Researcher: The target is subunit 7-1 of the mitochondrial cytochrome b-c1 complex from seed plants, and the binder is a nanobody.

Target: MASLLKAFIDPKKNFLARMHMKAISTRLRRYGLRYDDLYDQYYSMDIKEAMNRLPREVVDARNQRLKRAMDLSMKHEYLPKDLQAVQTPFRGYLQDMLALVERESKEREALGALPLYQRTLP

Starting design: EVQLVESGGGLVQPGRSLTLSCAASGFTIDDYYMGWYRQAPGKQRELVAAIIDEDAEYADSVKGRFTISRDNAKNSIYLQMNSLRPEDTALYYCAAHQWFNPSLRYWGQGTQVTVSS

Predicted starting complex, target first:
Amino acid sequence: MASLLKAFIDPKKNFLARMHMKAISTRLRRYGLRYDDLYDQYYSMDIKEAMNRLPREVVDARNQRLKRAMDLSMKHEYLPKDLQAVQTPFRGYLQDMLALVERESKEREALGALPLYQRTLP
Amino acid sequence: EVQLVESGGGLVQPGRSLTLSCAASGFTIDDYYMGWYRQAPGKQRELVAAIIDEDAEYADSVKGRFTISRDNAKNSIYLQMNSLRPEDTALYYCAAHQWFNPSLRYWGQGTQVTVSS
């Protein structure tokens, strides 16, 4: 996915960047989500691979947060304020793995100038 | 069914004021970036003002003259346009962007604002 900032904010993006960060932080707390929960594993192969490398406990916790957020959203409710306050919306778990996967993909492209499509593995 | 309905456009003289309204139905605006865009003839659609929660931002060309506001009880947003100029002439659109993926958005049909003598 392209940056959420560019997908939402027009070419004068400087004046909206602060608004977006504040608003997304507020929403993540209200629904008990983390920023890394917003990555869609079906959006790119690198995201899917990074998700596959995460520990099962991390993936299970992510899935539990997503289920809770979906339920809250359907009911038009938020977490209680005391729970909102203890959320850590920017405590990441995916971005380091994604960066590693992306670096590996770029290294493969640089080393294999030949198209991988000709290389058939059973 | 999701719908955004703009109203309040019209023909006004330079220096005068107008208030645009946008009523949303089929969803609540609480969890959306709500915005006003405009498109003048021969130009690309541009963001004029946006609001989420209590925070509002504006294009430089309208700062100090336009004010966006929201009323969650009426599920509506407004654009107060003061000191209107001929260059503000455009079709004005209301838009709603989902907070978790702002590329997912709804548009109104637009309301025409014409500033002319």

Where do they meet?

Modeller: On a helical surface that mixes hydrophobic residues, including F15, L16, M19 and I24, with the basic R18, K22, R27 and R30. All structures here are predicted, and the binding outcomes are computed from them rather than measured. Numbering runs sequentially along each chain, without an antibody scheme. Each design edits the parent, meaning the best nanobody so far.

Researcher: Would one anticipate D31Y to bind less well than the parent?

Modeller: Yes, far weaker binding is anticipated. In CDR1, D31 forms a salt bridge with target R27 and a hydrogen bond to target Y31. Tyrosine removes the charge and adds bulk, either of which may explain why no reliable pose emerges.

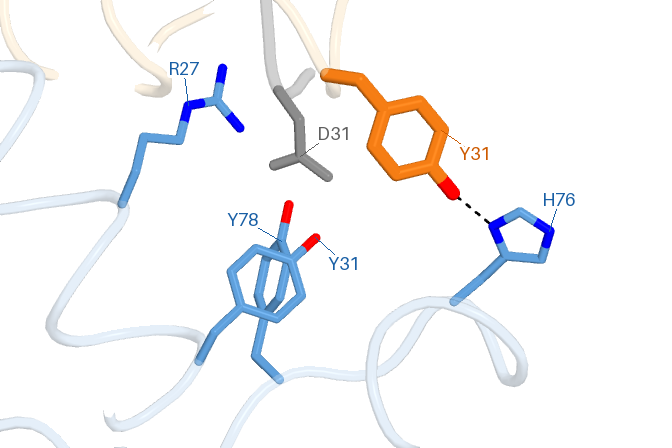
D31Y near target R27, Y31, H76 and Y78, with the old side chain gray, the new one orange and target residues blue. The close-ups each come from a single predicted structure, whose polar contacts are dashed; only those that persist from model to model count as bonds in the text.

Researcher: Can you tell me whether D31Y with W99A damages the interface?

Modeller: Yes, binding likely suffers badly. Besides losing the aspartate, this design removes the CDR3 ring that rests against target I24, R27 and L28. Its placement is uncertain, and since D31Y is so damaging alone, the alanine's effect is unknown.

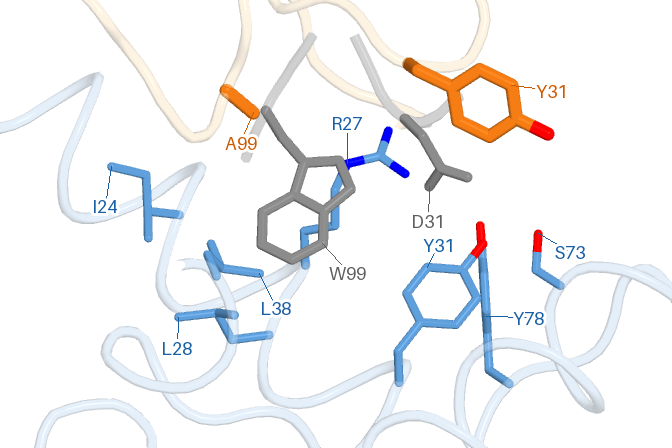
W99A and D31Y, with target I24, R27, L28 and Y31.

Researcher: I only have budget for improvements. Does Y33I with Y58F qualify?

Modeller: It qualifies; predicted binding goes up, and this becomes the parent. In CDR1, Y33 hydrogen-bonds to target H20 and touches A23, whereas I33 lies against L16, M19 and H20. Binder W99 gains a backbone hydrogen bond to target H20 and contact with A23. Position 58 in CDR2 only grazes target F15 either way. Isoleucine plausibly suits the hydrophobic patch, but neither edit is tested alone.

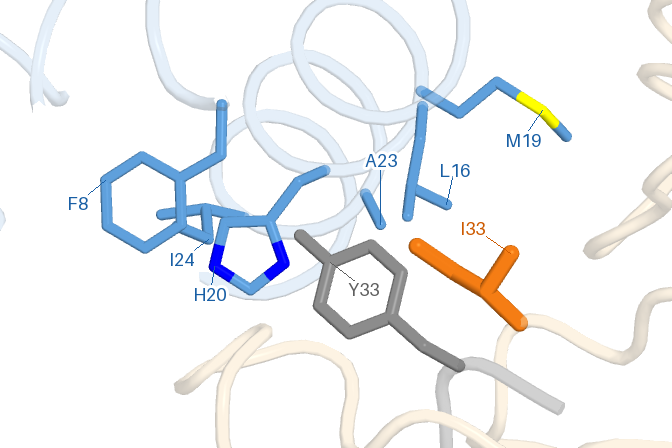
Y33I among target L16, M19, H20 and A23.

Researcher: Is A50I likely to be harmful?

Modeller: Yes, likely harmful. In CDR2, A50 touches target M19, and isoleucine reaches F15 and L16 as well. However, binder I33 loses target L16 and M19 while picking up A23, so the larger side chain may be crowding its neighbour off the patch.

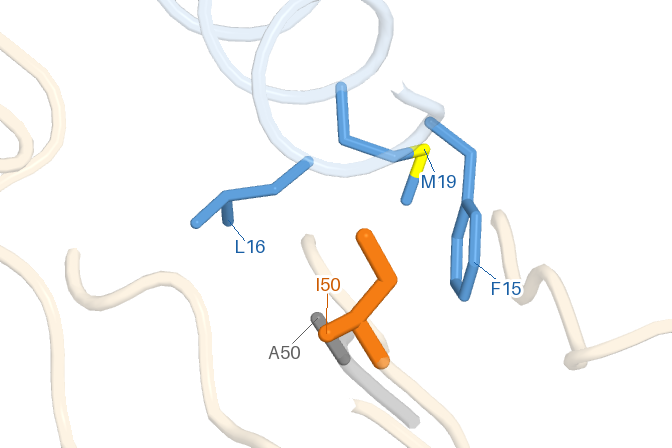
A50I beside target F15, L16 and M19.

Researcher: Predict which way D53S with F100E shifts affinity.

Modeller: Downward; affinity likely drops steeply. Serine cannot keep the salt bridges from D53 in CDR2 to target R27 and R30. F100 in CDR3, whose backbone hydrogen-bonds to target H20, trades a nonpolar ring for a charge. The design has no dependable pose, and either edit could be responsible.

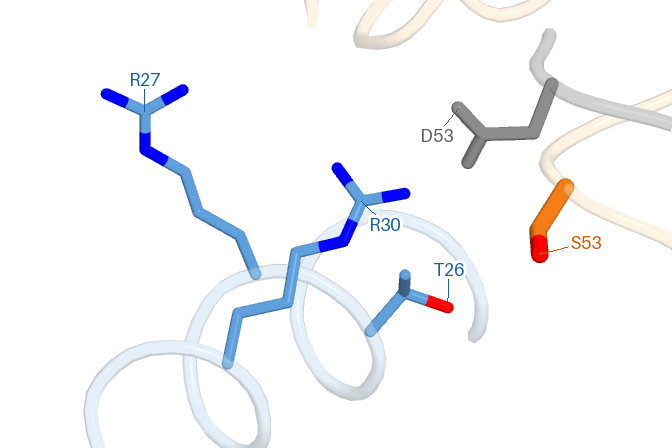
D53S with target T26, R27 and R30.

Researcher: Does P102Y improve binding?

Modeller: No, it makes predicted binding worse. P102 in CDR3 sits against target H20, and tyrosine keeps that contact while adding A17. Target K22 also switches its salt bridge from binder D55 to E57. These contacts don't readily explain the decline.

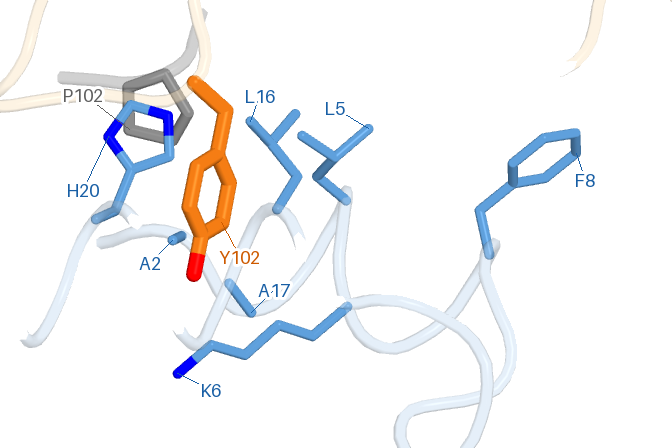
P102Y near target F8, L16, A17 and H20.

Researcher: Would one anticipate weaker binding from A50Y?

Modeller: Yes, much weaker binding is anticipated. A large ring replaces the methyl group touching target M19, and no convincing pose results. As with isoleucine, the likely problem is lack of room.

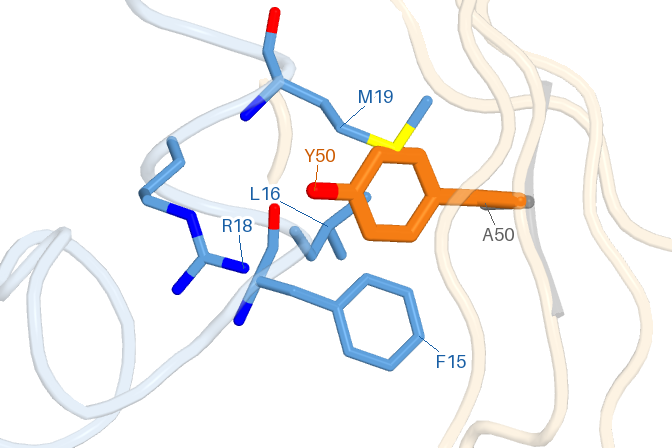
A50Y laid onto the parent's pose, with target F15, L16, R18 and M19.

Researcher: Does D31W with P102Q damage the interface?

Modeller: Yes, binding likely suffers greatly. Tryptophan cannot form D31's salt bridge to target R27, and flexible, polar glutamine replaces the proline against target H20. The complex is too uncertain to read, though the result fits the idea that position 31 tolerates aromatic rings poorly.

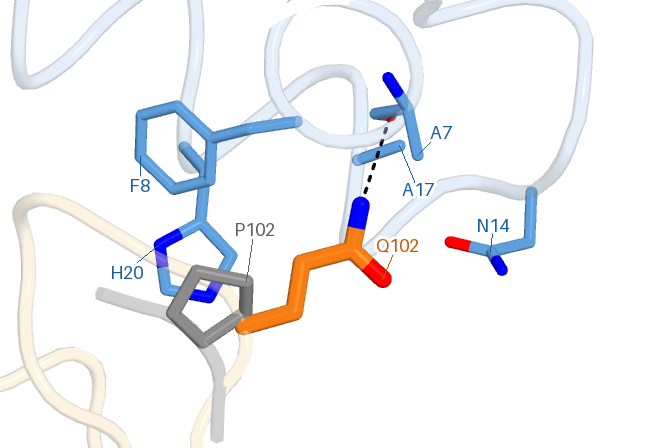
P102Q near target A7, F8, A17 and H20.

Researcher: Does E57Y with W99E qualify as an improvement?

Modeller: It doesn't; predicted binding falls sharply. In the parent, E57 in CDR2 pairs with target R18 and lies along F15 and M19, while binder W99 covers target A23, I24 and R27. Losing a salt bridge and putting a charge on a partly nonpolar surface could both hurt, but there is no trustworthy pose to check.

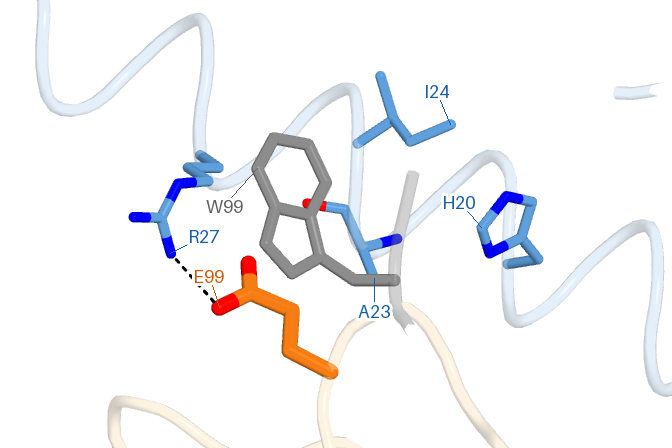
W99E with target H20, A23, I24 and R27.

Researcher: Is W99V likely to be harmful?

Modeller: No, likely beneficial, and it is carried into the new parent. Valine keeps tryptophan's contacts with target A23, I24 and R27, along with the backbone hydrogen bond to H20. Next door, binder F100 gains contacts with target I24, R27 and L28. The smaller residue seems to make room for that ring.

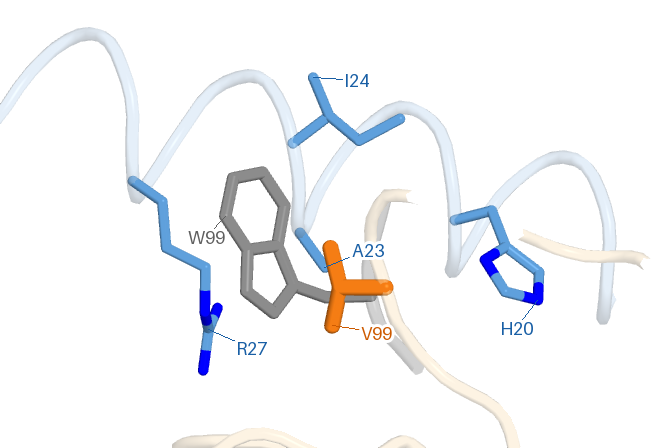
W99V with target H20, A23, I24 and R27.

Researcher: Which way does D31N with E57D shift affinity?

Modeller: Neither way; affinity is likely about unchanged, so the parent stays. Binder N31 holds target R27 by a hydrogen bond in place of the salt bridge. The shorter D57 keeps target R18 and F15 but loses M19. Binder D55 picks up that methionine and moves its salt bridge from target K22 to R18. These conservative edits appear to preserve enough of the polar network.

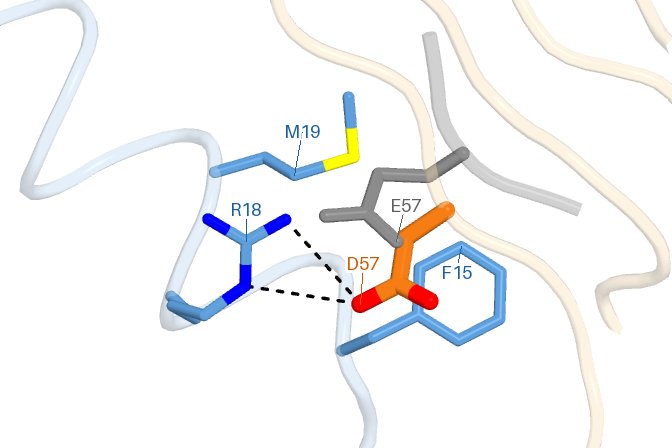
E57D beside target F15, R18 and M19.

Researcher: Does A50Y with I51L improve binding?

Modeller: No, predicted binding is far worse. Binder A50 rests on target M19, which I51 hardly reaches, and the edited nanobody cannot be placed reliably. Tyrosine alone is similarly damaging in the earlier parent, so it is the likelier cause.

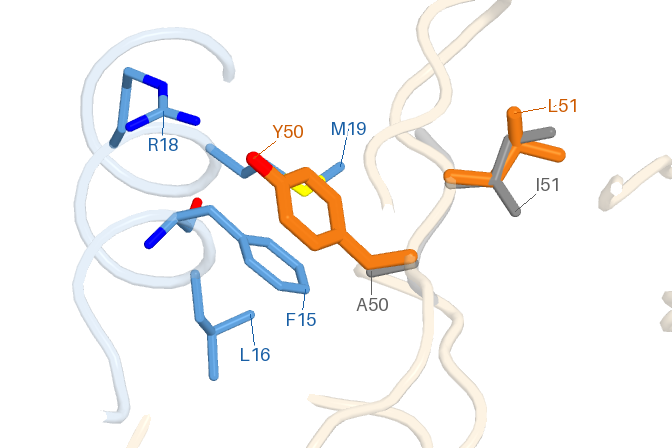
A50Y and I51L laid onto the parent's pose, with target F15, L16, R18 and M19.

Researcher: Would one anticipate I33E with H97E to bind less well?

Modeller: Yes, weaker binding is anticipated. Binder E33 hydrogen-bonds to target H20 but gives up isoleucine's contacts with L16 and M19. In CDR3, H97 touches target L16, whereas E97 merely brushes F8. Salt bridges to target R18 and R30 also disappear. Two carboxylates are probably a poor match for this hydrophobic patch.

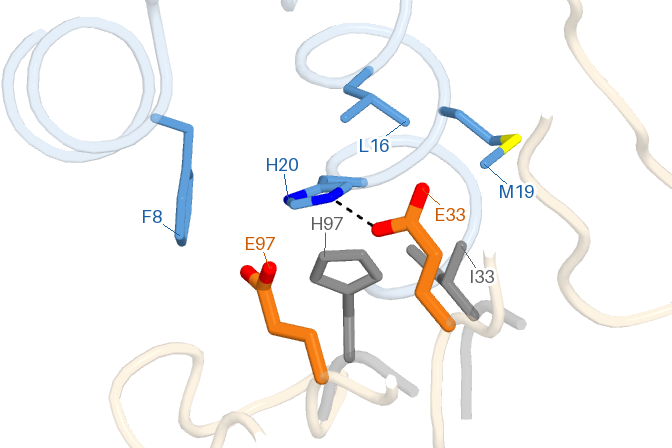
I33E and H97E with target F8, L16, M19 and H20.

Researcher: Can you tell me whether I51F damages the interface?

Modeller: Binding likely holds, and the parent is unchanged. Either side chain at this CDR2 position only skims target M19, which may explain the tolerance. A few contacts go elsewhere, including binder D53's salt bridge to target R30, without evident cost.

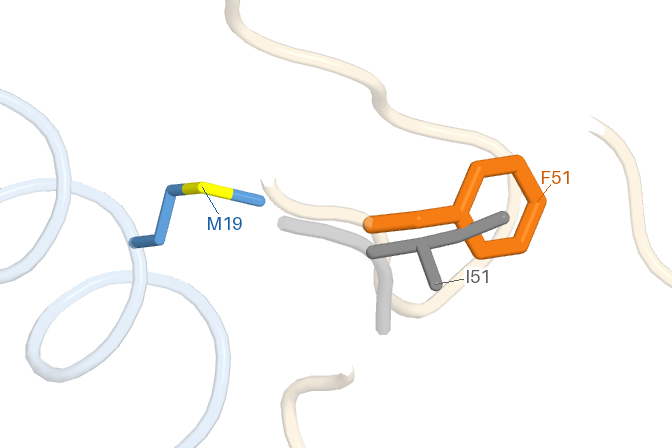
I51F near target M19.

Researcher: Does I52Q with P102Q earn a place in my budget?

Modeller: It doesn't; predicted binding goes down. In CDR2, I52 touches target A23 and R27, but glutamine keeps only A23. Binder Q102 retains target H20 and exchanges F8 for A7. Binder I33 also loses target L16, and D53 its bridge to target R30. Poorer nonpolar packing may be the cause, though the edits can't be separated.

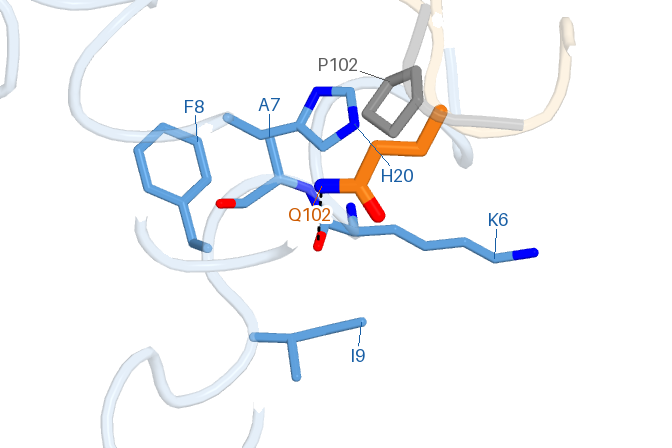
P102Q among target A7, F8, I9 and H20.

Researcher: Is D53W with D55Y likely to be harmful?

Modeller: Yes, likely harmful. Binder W53 spreads over target A23, T26, R27 and R30, and binder Y55 leans on target K22, but the aspartates' salt bridges are gone. Target R27 also loses its bonds to binder D30 and D31. Added packing apparently cannot replace charge pairing here.

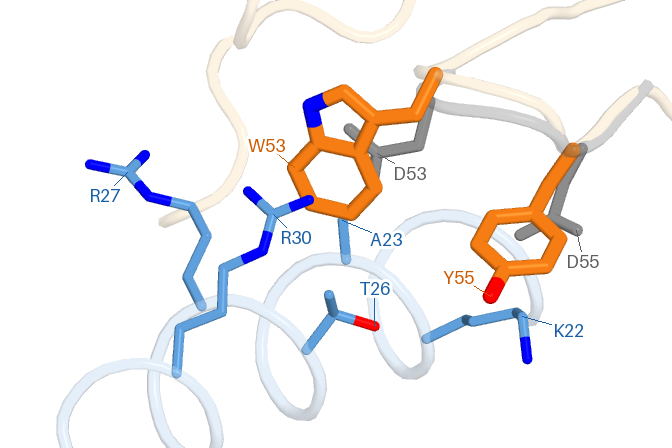
D53W and D55Y with target K22, A23, T26, R27 and R30.

Researcher: Which design is best overall?

Modeller: The one carrying Y33I, Y58F and W99V. Its predicted binding is far better than the starting design's, with moderate confidence in the modelled interface.

Final design: EVQLVESGGGLVQPGRSLTLSCAASGFTIDDYIMGWYRQAPGKQRELVAAIIDEDAEFADSVKGRFTISRDNAKNSIYLQMNSLRPEDTALYYCAAHQVFNPSLRYWGQGTQVTVSS

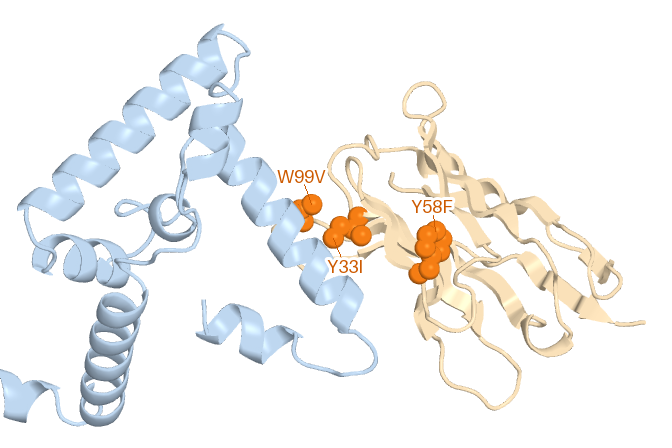
The final complex, with the target pale blue, the binder pale orange and the side chains from Y33I, Y58F and W99V as orange spheres.

Researcher: What does this target want from a binder?

Modeller: The predictions favor nonpolar packing flanked by acidic side chains. Binder I33, framework L47 and a small A50 cover the target's F15, L16 and M19 patch. Compact V99 sits on target A23 and I24, apparently letting binder F100 reach target L28, while binder I52 and P102 add further packing.

Among the acids, binder D31 and D53 pair with target R27, D53 also with R30, D55 with K22, and E57 with R18. D31N and E57D together seem tolerated, as does phenylalanine at the peripheral position 51.

The predictions argue against bulk at binder position 50, aromatic rings at 31 and tyrosine at 102. On the less direct evidence of paired edits, they also disfavor acids at 33, 97, 99 and 100, glutamine at 52 and 102, and rings in place of the aspartates at 53 and 55.